# Mutations in a minibinder against yeast profilin

The target is yeast profilin.

Target sequence: MSWQAYTDNLLATGKVDKAALYSRAGDAAWAASGGLSLTAQEATEIAKGFDDPSGLQTTGLHIQGQKFMLLRADDRSIYGRHDAEGVVCVRTKQTIIIAHYPPTVQAGEATKIVEQLADYLIGVQY

Starting binder sequence: SVEEELAELRRELRRIFLGNAPPSEMERLIRKIKRKAEEYGDENLAMLYPFAKLVLEEMEEDQ

The two are predicted to dock like this:
Amino acid sequence: MSWQAYTDNLLATGKVDKAALYSRAGDAAWAASGGLSLTAQEATEIAKGFDDPSGLQTTGLHIQGQKFMLLRADDRSIYGRHDAEGVVCVRTKQTIIIAHYPPTVQAGEATKIVEQLADYLIGVQY
Amino acid sequence: SVEEELAELRRELRRIFLGNAPPSEMERLIRKIKRKAEEYGDENLAMLYPFAKLVLEEMEEDQ
């Protein structure tokens, strides 16, 4: 089983240009495509944000040093936006899917594909 | 090579989905993915199959 295939497949849709899969705790990167690399602090803040968004609400969502305005954070999904680009983070049973979309992509198109992948992973117990 | 085949299949998926091709084009690609996965016995090729089906459902919903 290759986690890299999942992130590569997300980029193949053309609806995201960077993607990564992290452990649910945010402490290990299992795969990344398009050069998406988070610092340990960035990944940990995202992982905490699903249970307690106060940190993200205070400092903003940071991806590779870029601040994204927090649009939504609940127990499954965290969305952020900077100008016309954004990030989508969705938590499954064992993982966090993190993806970035460029200004040329509608936010709803990117979120829909990432949420669908999350549904698939949950359905196969990941 | 399997790597070149997988890259080509991913490129076709992207072209069909982004180009708003008819769902029948994705259906043909899905059948090709299934054949290639069986031919090579490769898990990464096989994994593209369920992903392409999810994308097909999205294309049909937008019709």

All structures and binding outcomes described here are computed predictions, not laboratory measurements.

## Trial 1: Leu18Asn/Leu48His

The binder carrying Leu18Asn/Leu48His underperforms the starting design in silico. Both mutations replace a leucine with a more polar residue, one in helix 1 and one in helix 3. Neither design can be placed reliably on profilin, so contacts cannot explain the difference.

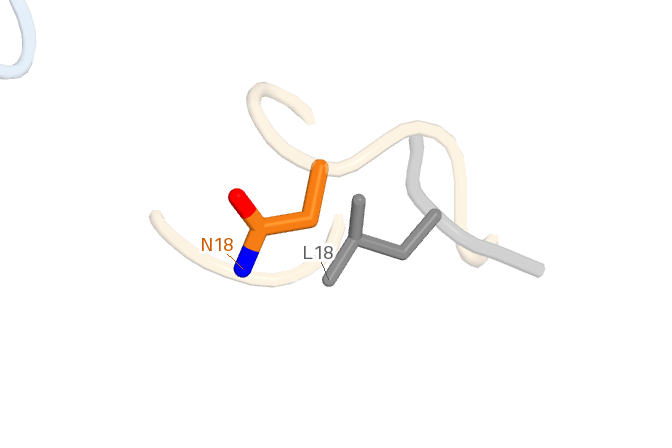
Leu18Asn, with the old binder overlaid on the new pose, the old side chain gray and the new orange; target residues, blue in other close-ups, are too distant to appear. Throughout, dashed lines are the polar contacts of just the one model drawn; a bond that most other predictions lack is treated as absent in the text.

## Trial 2: Met47Phe/Glu57Lys

Met47Phe/Glu57Lys, also made in the starting design, is predicted to stabilize the complex greatly and becomes the best design so far. The binder now adopts a defined pose, with Phe47 in helix 3 lying against target Ala5, Tyr6, Asn9 and Tyr120. Lys57 only grazes target Gln116. An aromatic ring beside the target's tyrosines is the likelier source of the gain, although the mutations are not tested separately.

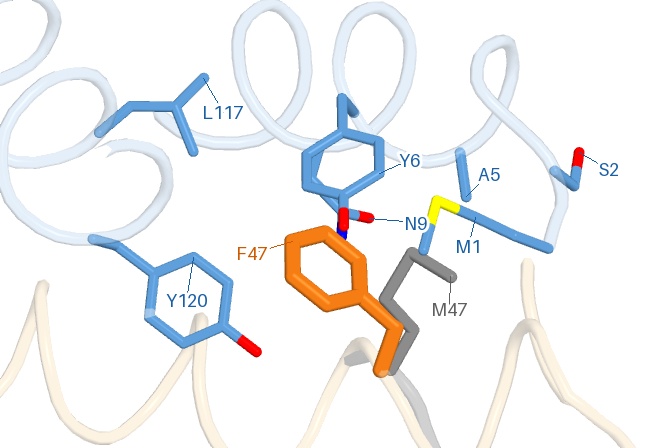
Met47Phe near target Ala5, Tyr6, Asn9 and Tyr120.

## Trial 3: Phe47Arg/Pro50Val

Phe47Arg/Pro50Val is predicted to be tolerated, with no clear change, and is not carried forward. Arg47 retains target Ala5 and Tyr6 and reaches Met1, but leaves Asn9 and Tyr120. Val50 meets target Tyr120 as proline does, and binder Phe51 gains contact with target Leu10. Arginine's long chain and flat guanidinium group may partly substitute for the ring.

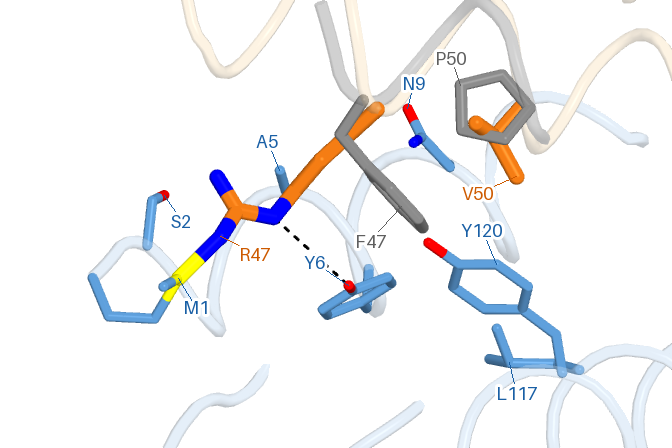
Phe47Arg/Pro50Val with target Met1, Ala5, Tyr6, Asn9 and Tyr120.

## Trial 4: Arg10Lys/Asp62Asn

Arg10Lys/Asp62Asn is predicted to be severely damaging. Arg10 in helix 1 forms a salt bridge with target Asp8, hydrogen-bonds to Asn9 and rests against Ala12, whereas binder Asp62 only skims target Lys112. The variant has no reliable pose. Lysine keeps the charge, but may lack the reach and hydrogen-bonding geometry to replace arginine here.

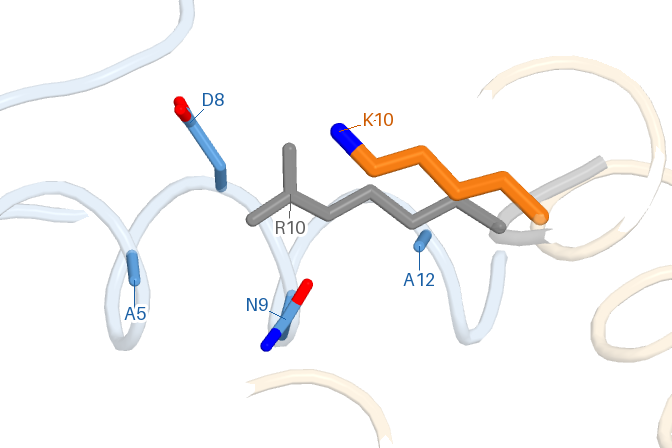
Arg10Lys beside target Ala5, Asp8, Asn9 and Ala12.

## Trial 5: Lys57Leu/Glu61Asp

With Lys57Leu/Glu61Asp, the binder underperforms the best design so far by a wide margin in silico. Both original helix 3 residues brush target Gln116, and neither replacement holds a consistent target contact. Losing such marginal contacts does not readily explain so large an effect.

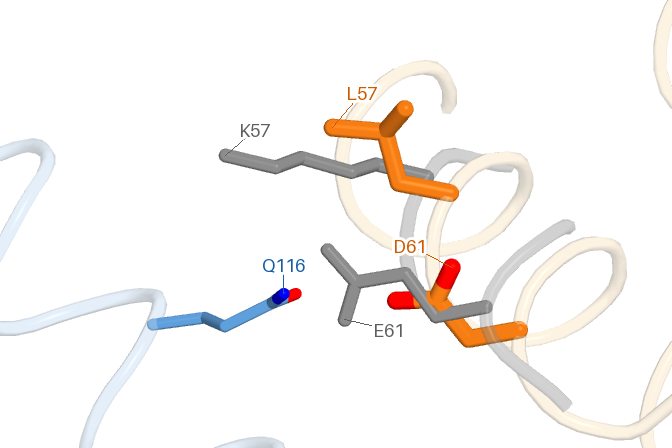
Lys57Leu/Glu61Asp with target Gln116.

## Trial 6: Glu43Gln/Pro50Val

Glu43Gln/Pro50Val is predicted to destabilize the complex strongly. Before mutation, Glu43 hydrogen-bonds to the backbone of target Met1 and Pro50 sits against target Tyr120; afterwards, the binder's placement is uncertain. Since Val50 is tolerated alongside Arg47, suspicion falls on the loss of negative charge near profilin's amino terminus, though this pair does not isolate it.

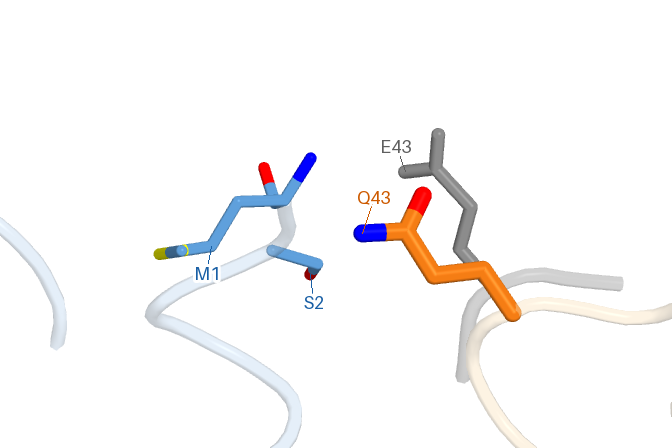
Glu43Gln near target Met1 and Ser2.

## Trial 7: Phe17Pro

The single mutation Phe17Pro is predicted to be highly damaging. Phe17 in helix 1 covers target Thr13 and Lys15, and the variant yields no dependable pose. Proline removes the aromatic surface and lacks the backbone amide hydrogen that helices use, so both lost packing and a distorted helix may contribute.

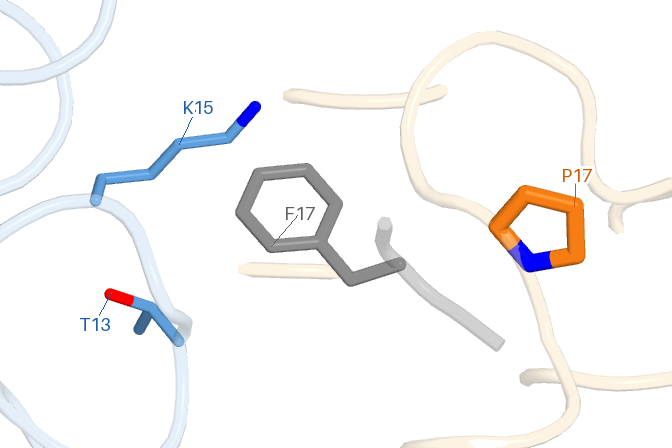
Phe17Pro overlaid on the earlier design's pose, with target Thr13 and Lys15.

## Trial 8: Glu43Asp/Asn44Leu

In silico, Glu43Asp/Asn44Leu underperforms substantially. Glu43 normally reaches the backbone of target Met1 while Asn44 lies against target Ala5, but the variant has no well-defined binding position. The shorter aspartate may fall short of that backbone, and leucine may be ill suited to the polar groups nearby.

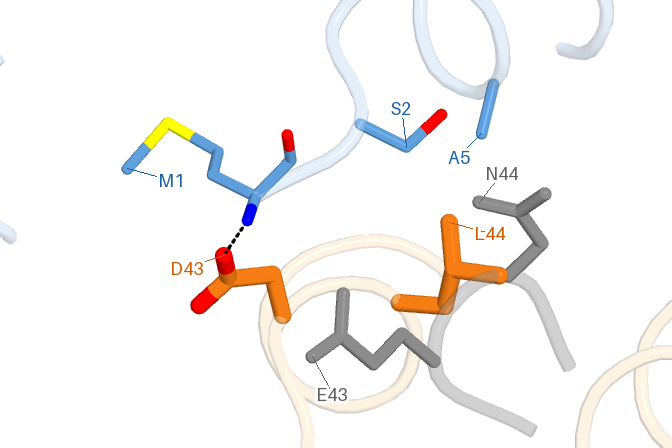
Glu43Asp/Asn44Leu with target Met1, Ser2 and Ala5.

## Trial 9: Phe47Leu/Leu48Tyr

A large destabilization is predicted for Phe47Leu/Leu48Tyr. Phe47 spans target Ala5, Tyr6, Asn9 and Tyr120, while Leu48 only just reaches target Asn9. The variant cannot be placed with confidence. Leucine may cover too little of the patch at position 47, or tyrosine may be too bulky at position 48.

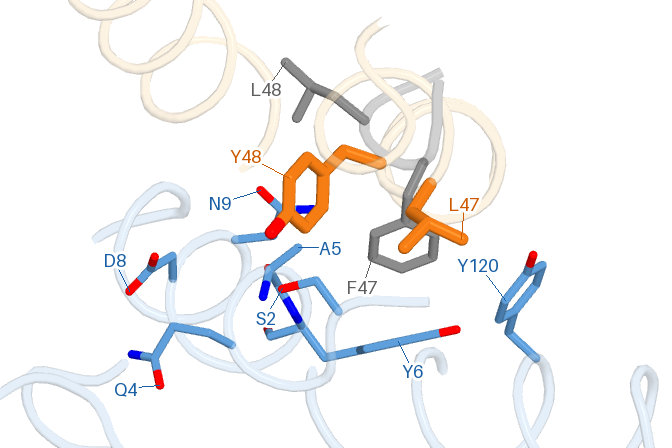
Phe47Leu/Leu48Tyr overlaid on the earlier design's pose, with target Ala5, Tyr6, Asn9 and Tyr120.

## Trial 10: Val55Ile/Glu61Asp

Val55Ile/Glu61Asp underperforms the best design so far in silico. Like valine, Ile55 makes only glancing contact with target Thr13 and Ile113, and the shorter Asp61 loses the light contact with target Gln116. Binder Phe17 and Glu58 both gain packing against target Ile113, so the contacts give no clear reason for the decline.

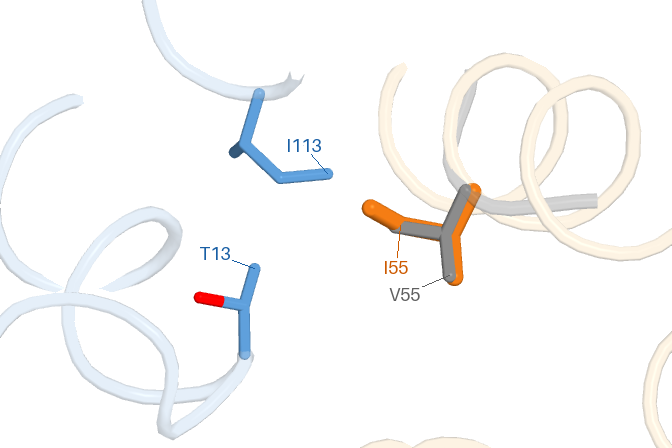
Val55Ile beside target Thr13 and Ile113.

## Trial 11: Leu48His

On its own, Leu48His is predicted to destabilize the complex severely. Leu48 has only a faint contact with target Asn9, which hardly accounts for the variant's lack of a reliable pose. One possibility is that leucine supports the packing of the binder's own helices, which a polar ring would disturb.

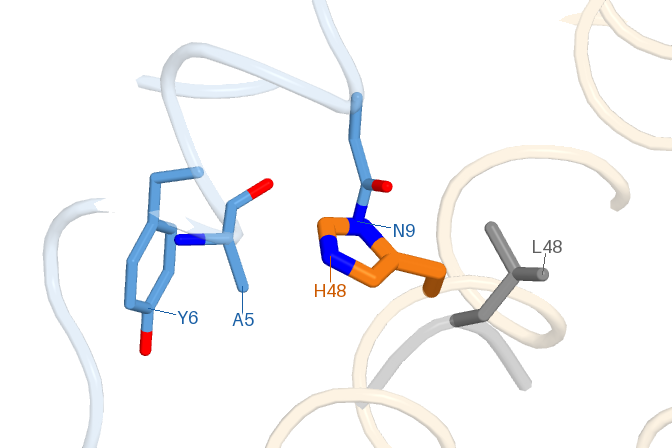
Leu48His overlaid on the earlier design's pose, with target Ala5, Tyr6 and Asn9.

## Trial 12: Asn44Asp/Asp62Asn

Asn44Asp/Asp62Asn is predicted to be advantageous and joins Met47Phe/Glu57Lys in the best design so far. Asp44 keeps the contact with target Ala5 and adds hydrogen bonds to the backbone and side chain of target Ser2. A carboxylate suits the amide and hydroxyl donors found there, at the start of a helix. Asn62 turns a marginal contact with target Lys112 into a hydrogen bond. Either mutation, or both, could supply the gain.

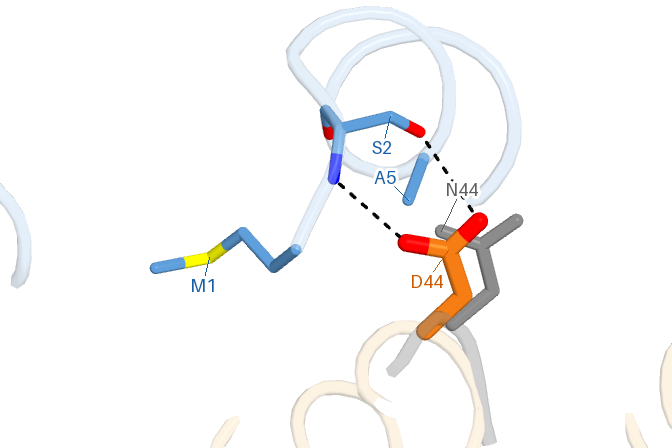
Asn44Asp near target Met1, Ser2 and Ala5.

## Trial 13: Phe17Gln/Leu54Met

Against the updated design, Phe17Gln/Leu54Met underperforms heavily in silico. Phe17 lies over target Thr13 and Lys15, and Leu54 against target Gln116 and Leu117; with both replaced, the pose is uncertain. Glutamine offers less nonpolar surface than phenylalanine and methionine is more flexible than leucine, so either could loosen the packing.

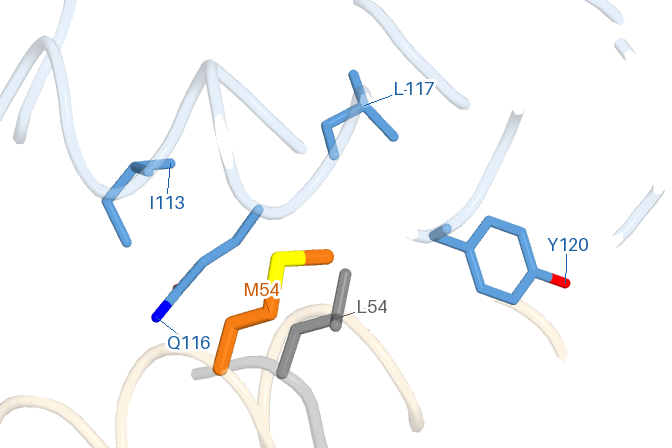
Leu54Met with target Ile113, Gln116, Leu117 and Tyr120.

## Trial 14: Phe17Pro with Asp44 and Asn62 present

Phe17Pro is again predicted to be highly damaging. This time the binder shifts: Pro17 meets target Val124 instead of Thr13 and Lys15, and binder Phe51 picks up target Tyr6. Binder Arg14 loses its hydrogen bond to the backbone of target Leu11, and binder Leu18 leaves target Gly14 and Lys15. This suggests that Phe17 helps hold helix 1 in place on profilin.

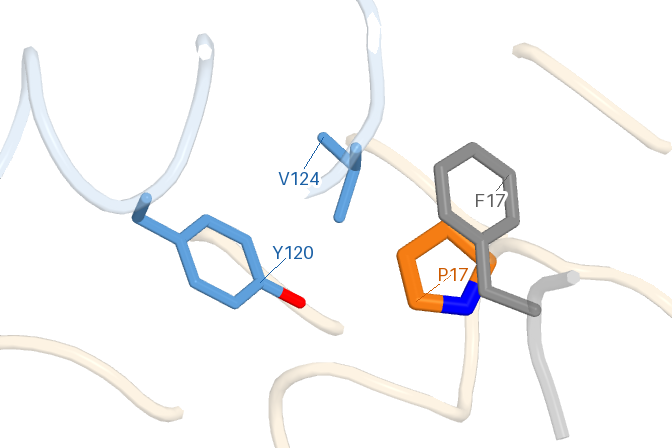
Phe17Pro, with the old binder overlaid on the new pose, near target Tyr120 and Val124.

## Trial 15: Phe51Tyr/Val55Ile

Phe51Tyr/Val55Ile is predicted to destabilize the complex greatly. Phe51 sits among target Asn9, Thr13 and Leu117, with Val55 at the fringe of target Thr13 and Ile113. No trustworthy pose emerges for the variant. Burying a tyrosine hydroxyl may be costly, although Ile55, also present in an earlier unfavorable pair, may share responsibility.

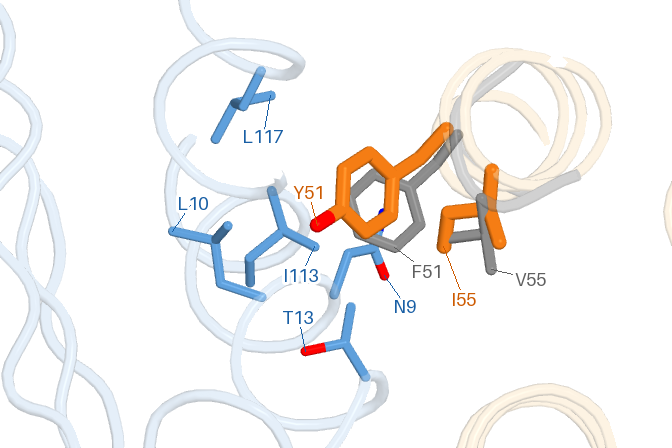
Phe51Tyr/Val55Ile with target Asn9, Leu10, Thr13, Ile113 and Leu117.

## Trial 16: Leu18Gln

The Leu18Gln variant underperforms by a large margin in silico. Leu18 in helix 1 rests on the target loop at Gly14 and Lys15, and with glutamine the binder's position is unresolved. The exposed glycine and the aliphatic part of the lysine probably favor a nonpolar partner, consistent with the result for Leu18Asn/Leu48His.

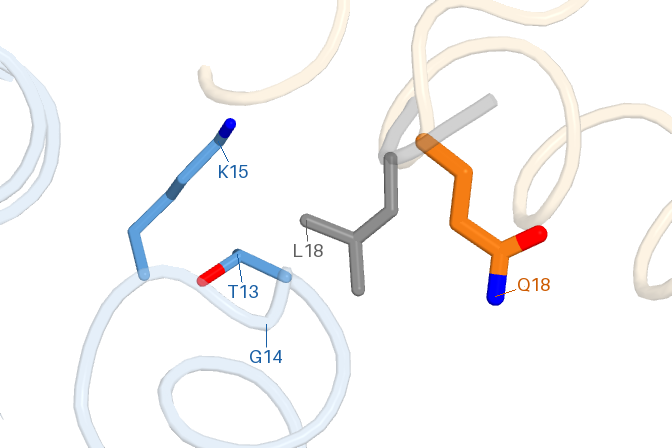
Leu18Gln beside target Thr13, Gly14 and Lys15.

## Trial 17: Glu58Tyr

Glu58Tyr outperforms the best design so far in silico and is retained. Glu58 in helix 3 contacts only target Lys112, whereas tyrosine extends across Glu109, Lys112, Ile113 and Gln116. Binder Glu61 gains a salt bridge with target Lys112, and binder Leu54 exchanges its packing against target Gln116 for a hydrogen bond from its own backbone. The ring's broader coverage of this target helix plausibly explains the gain, perhaps helped by removing a negative charge near target Glu109.

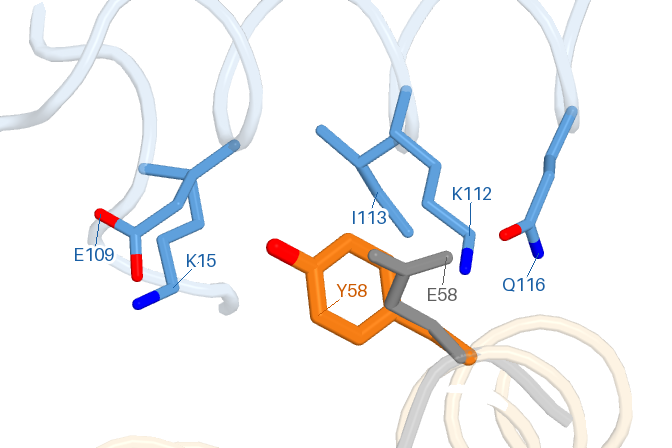
Glu58Tyr with target Lys15, Glu109, Lys112, Ile113 and Gln116.

## Met47Phe/Glu57Lys/Asn44Asp/Asp62Asn/Glu58Tyr

The best design overall combines these mutations. It far outperforms the starting design in silico and has a confidently predicted interface.

Final binder sequence: SVEEELAELRRELRRIFLGNAPPSEMERLIRKIKRKAEEYGDEDLAFLYPFAKLVLKYMEENQ

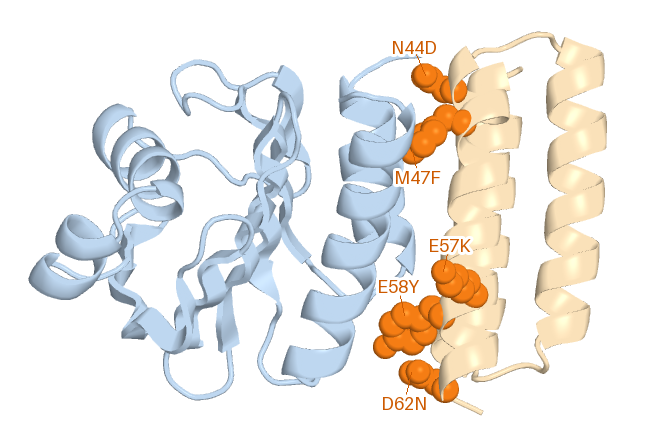
The final complex, with profilin pale blue, the binder pale orange and side chains that differ from the start as orange spheres.

## What the predictions favor against profilin

The predictions favor an aromatic and nonpolar face on binder helix 3, set against profilin's amino- and carboxy-terminal helices. Phe47 meets target Tyr6 and Tyr120, Phe51 meets target Asn9, Thr13 and Leu117, and Tyr58 covers the target surface around Lys112 and Ile113. Pro50 and Leu54 complete the packing around target Tyr120. On helix 1, the hydrophobic Phe17 and Leu18 are preferred over target Thr13 to Lys15.

Polar side chains are favored around this face: acidic residues at binder positions 43 and 44 for target Met1 and Ser2, Arg10 for target Asp8 and Asn9, Arg14 for the backbone of target Leu11, and Glu61 and Asn62 for target Lys112. These preferences rest on modelled contacts and paired mutations, so their individual weights are uncertain.

The clearest binder changes to avoid are proline at 17, glutamine at 18 and histidine at 48, each predicted to be severely damaging alone. Conservative changes also warrant caution, since Arg10Lys, Glu43Gln, Glu43Asp, Phe51Tyr, Val55Ile and Glu61Asp appear only in pairs that underperform in silico. As Leu48 shows, a residue with little target contact is not necessarily free to change.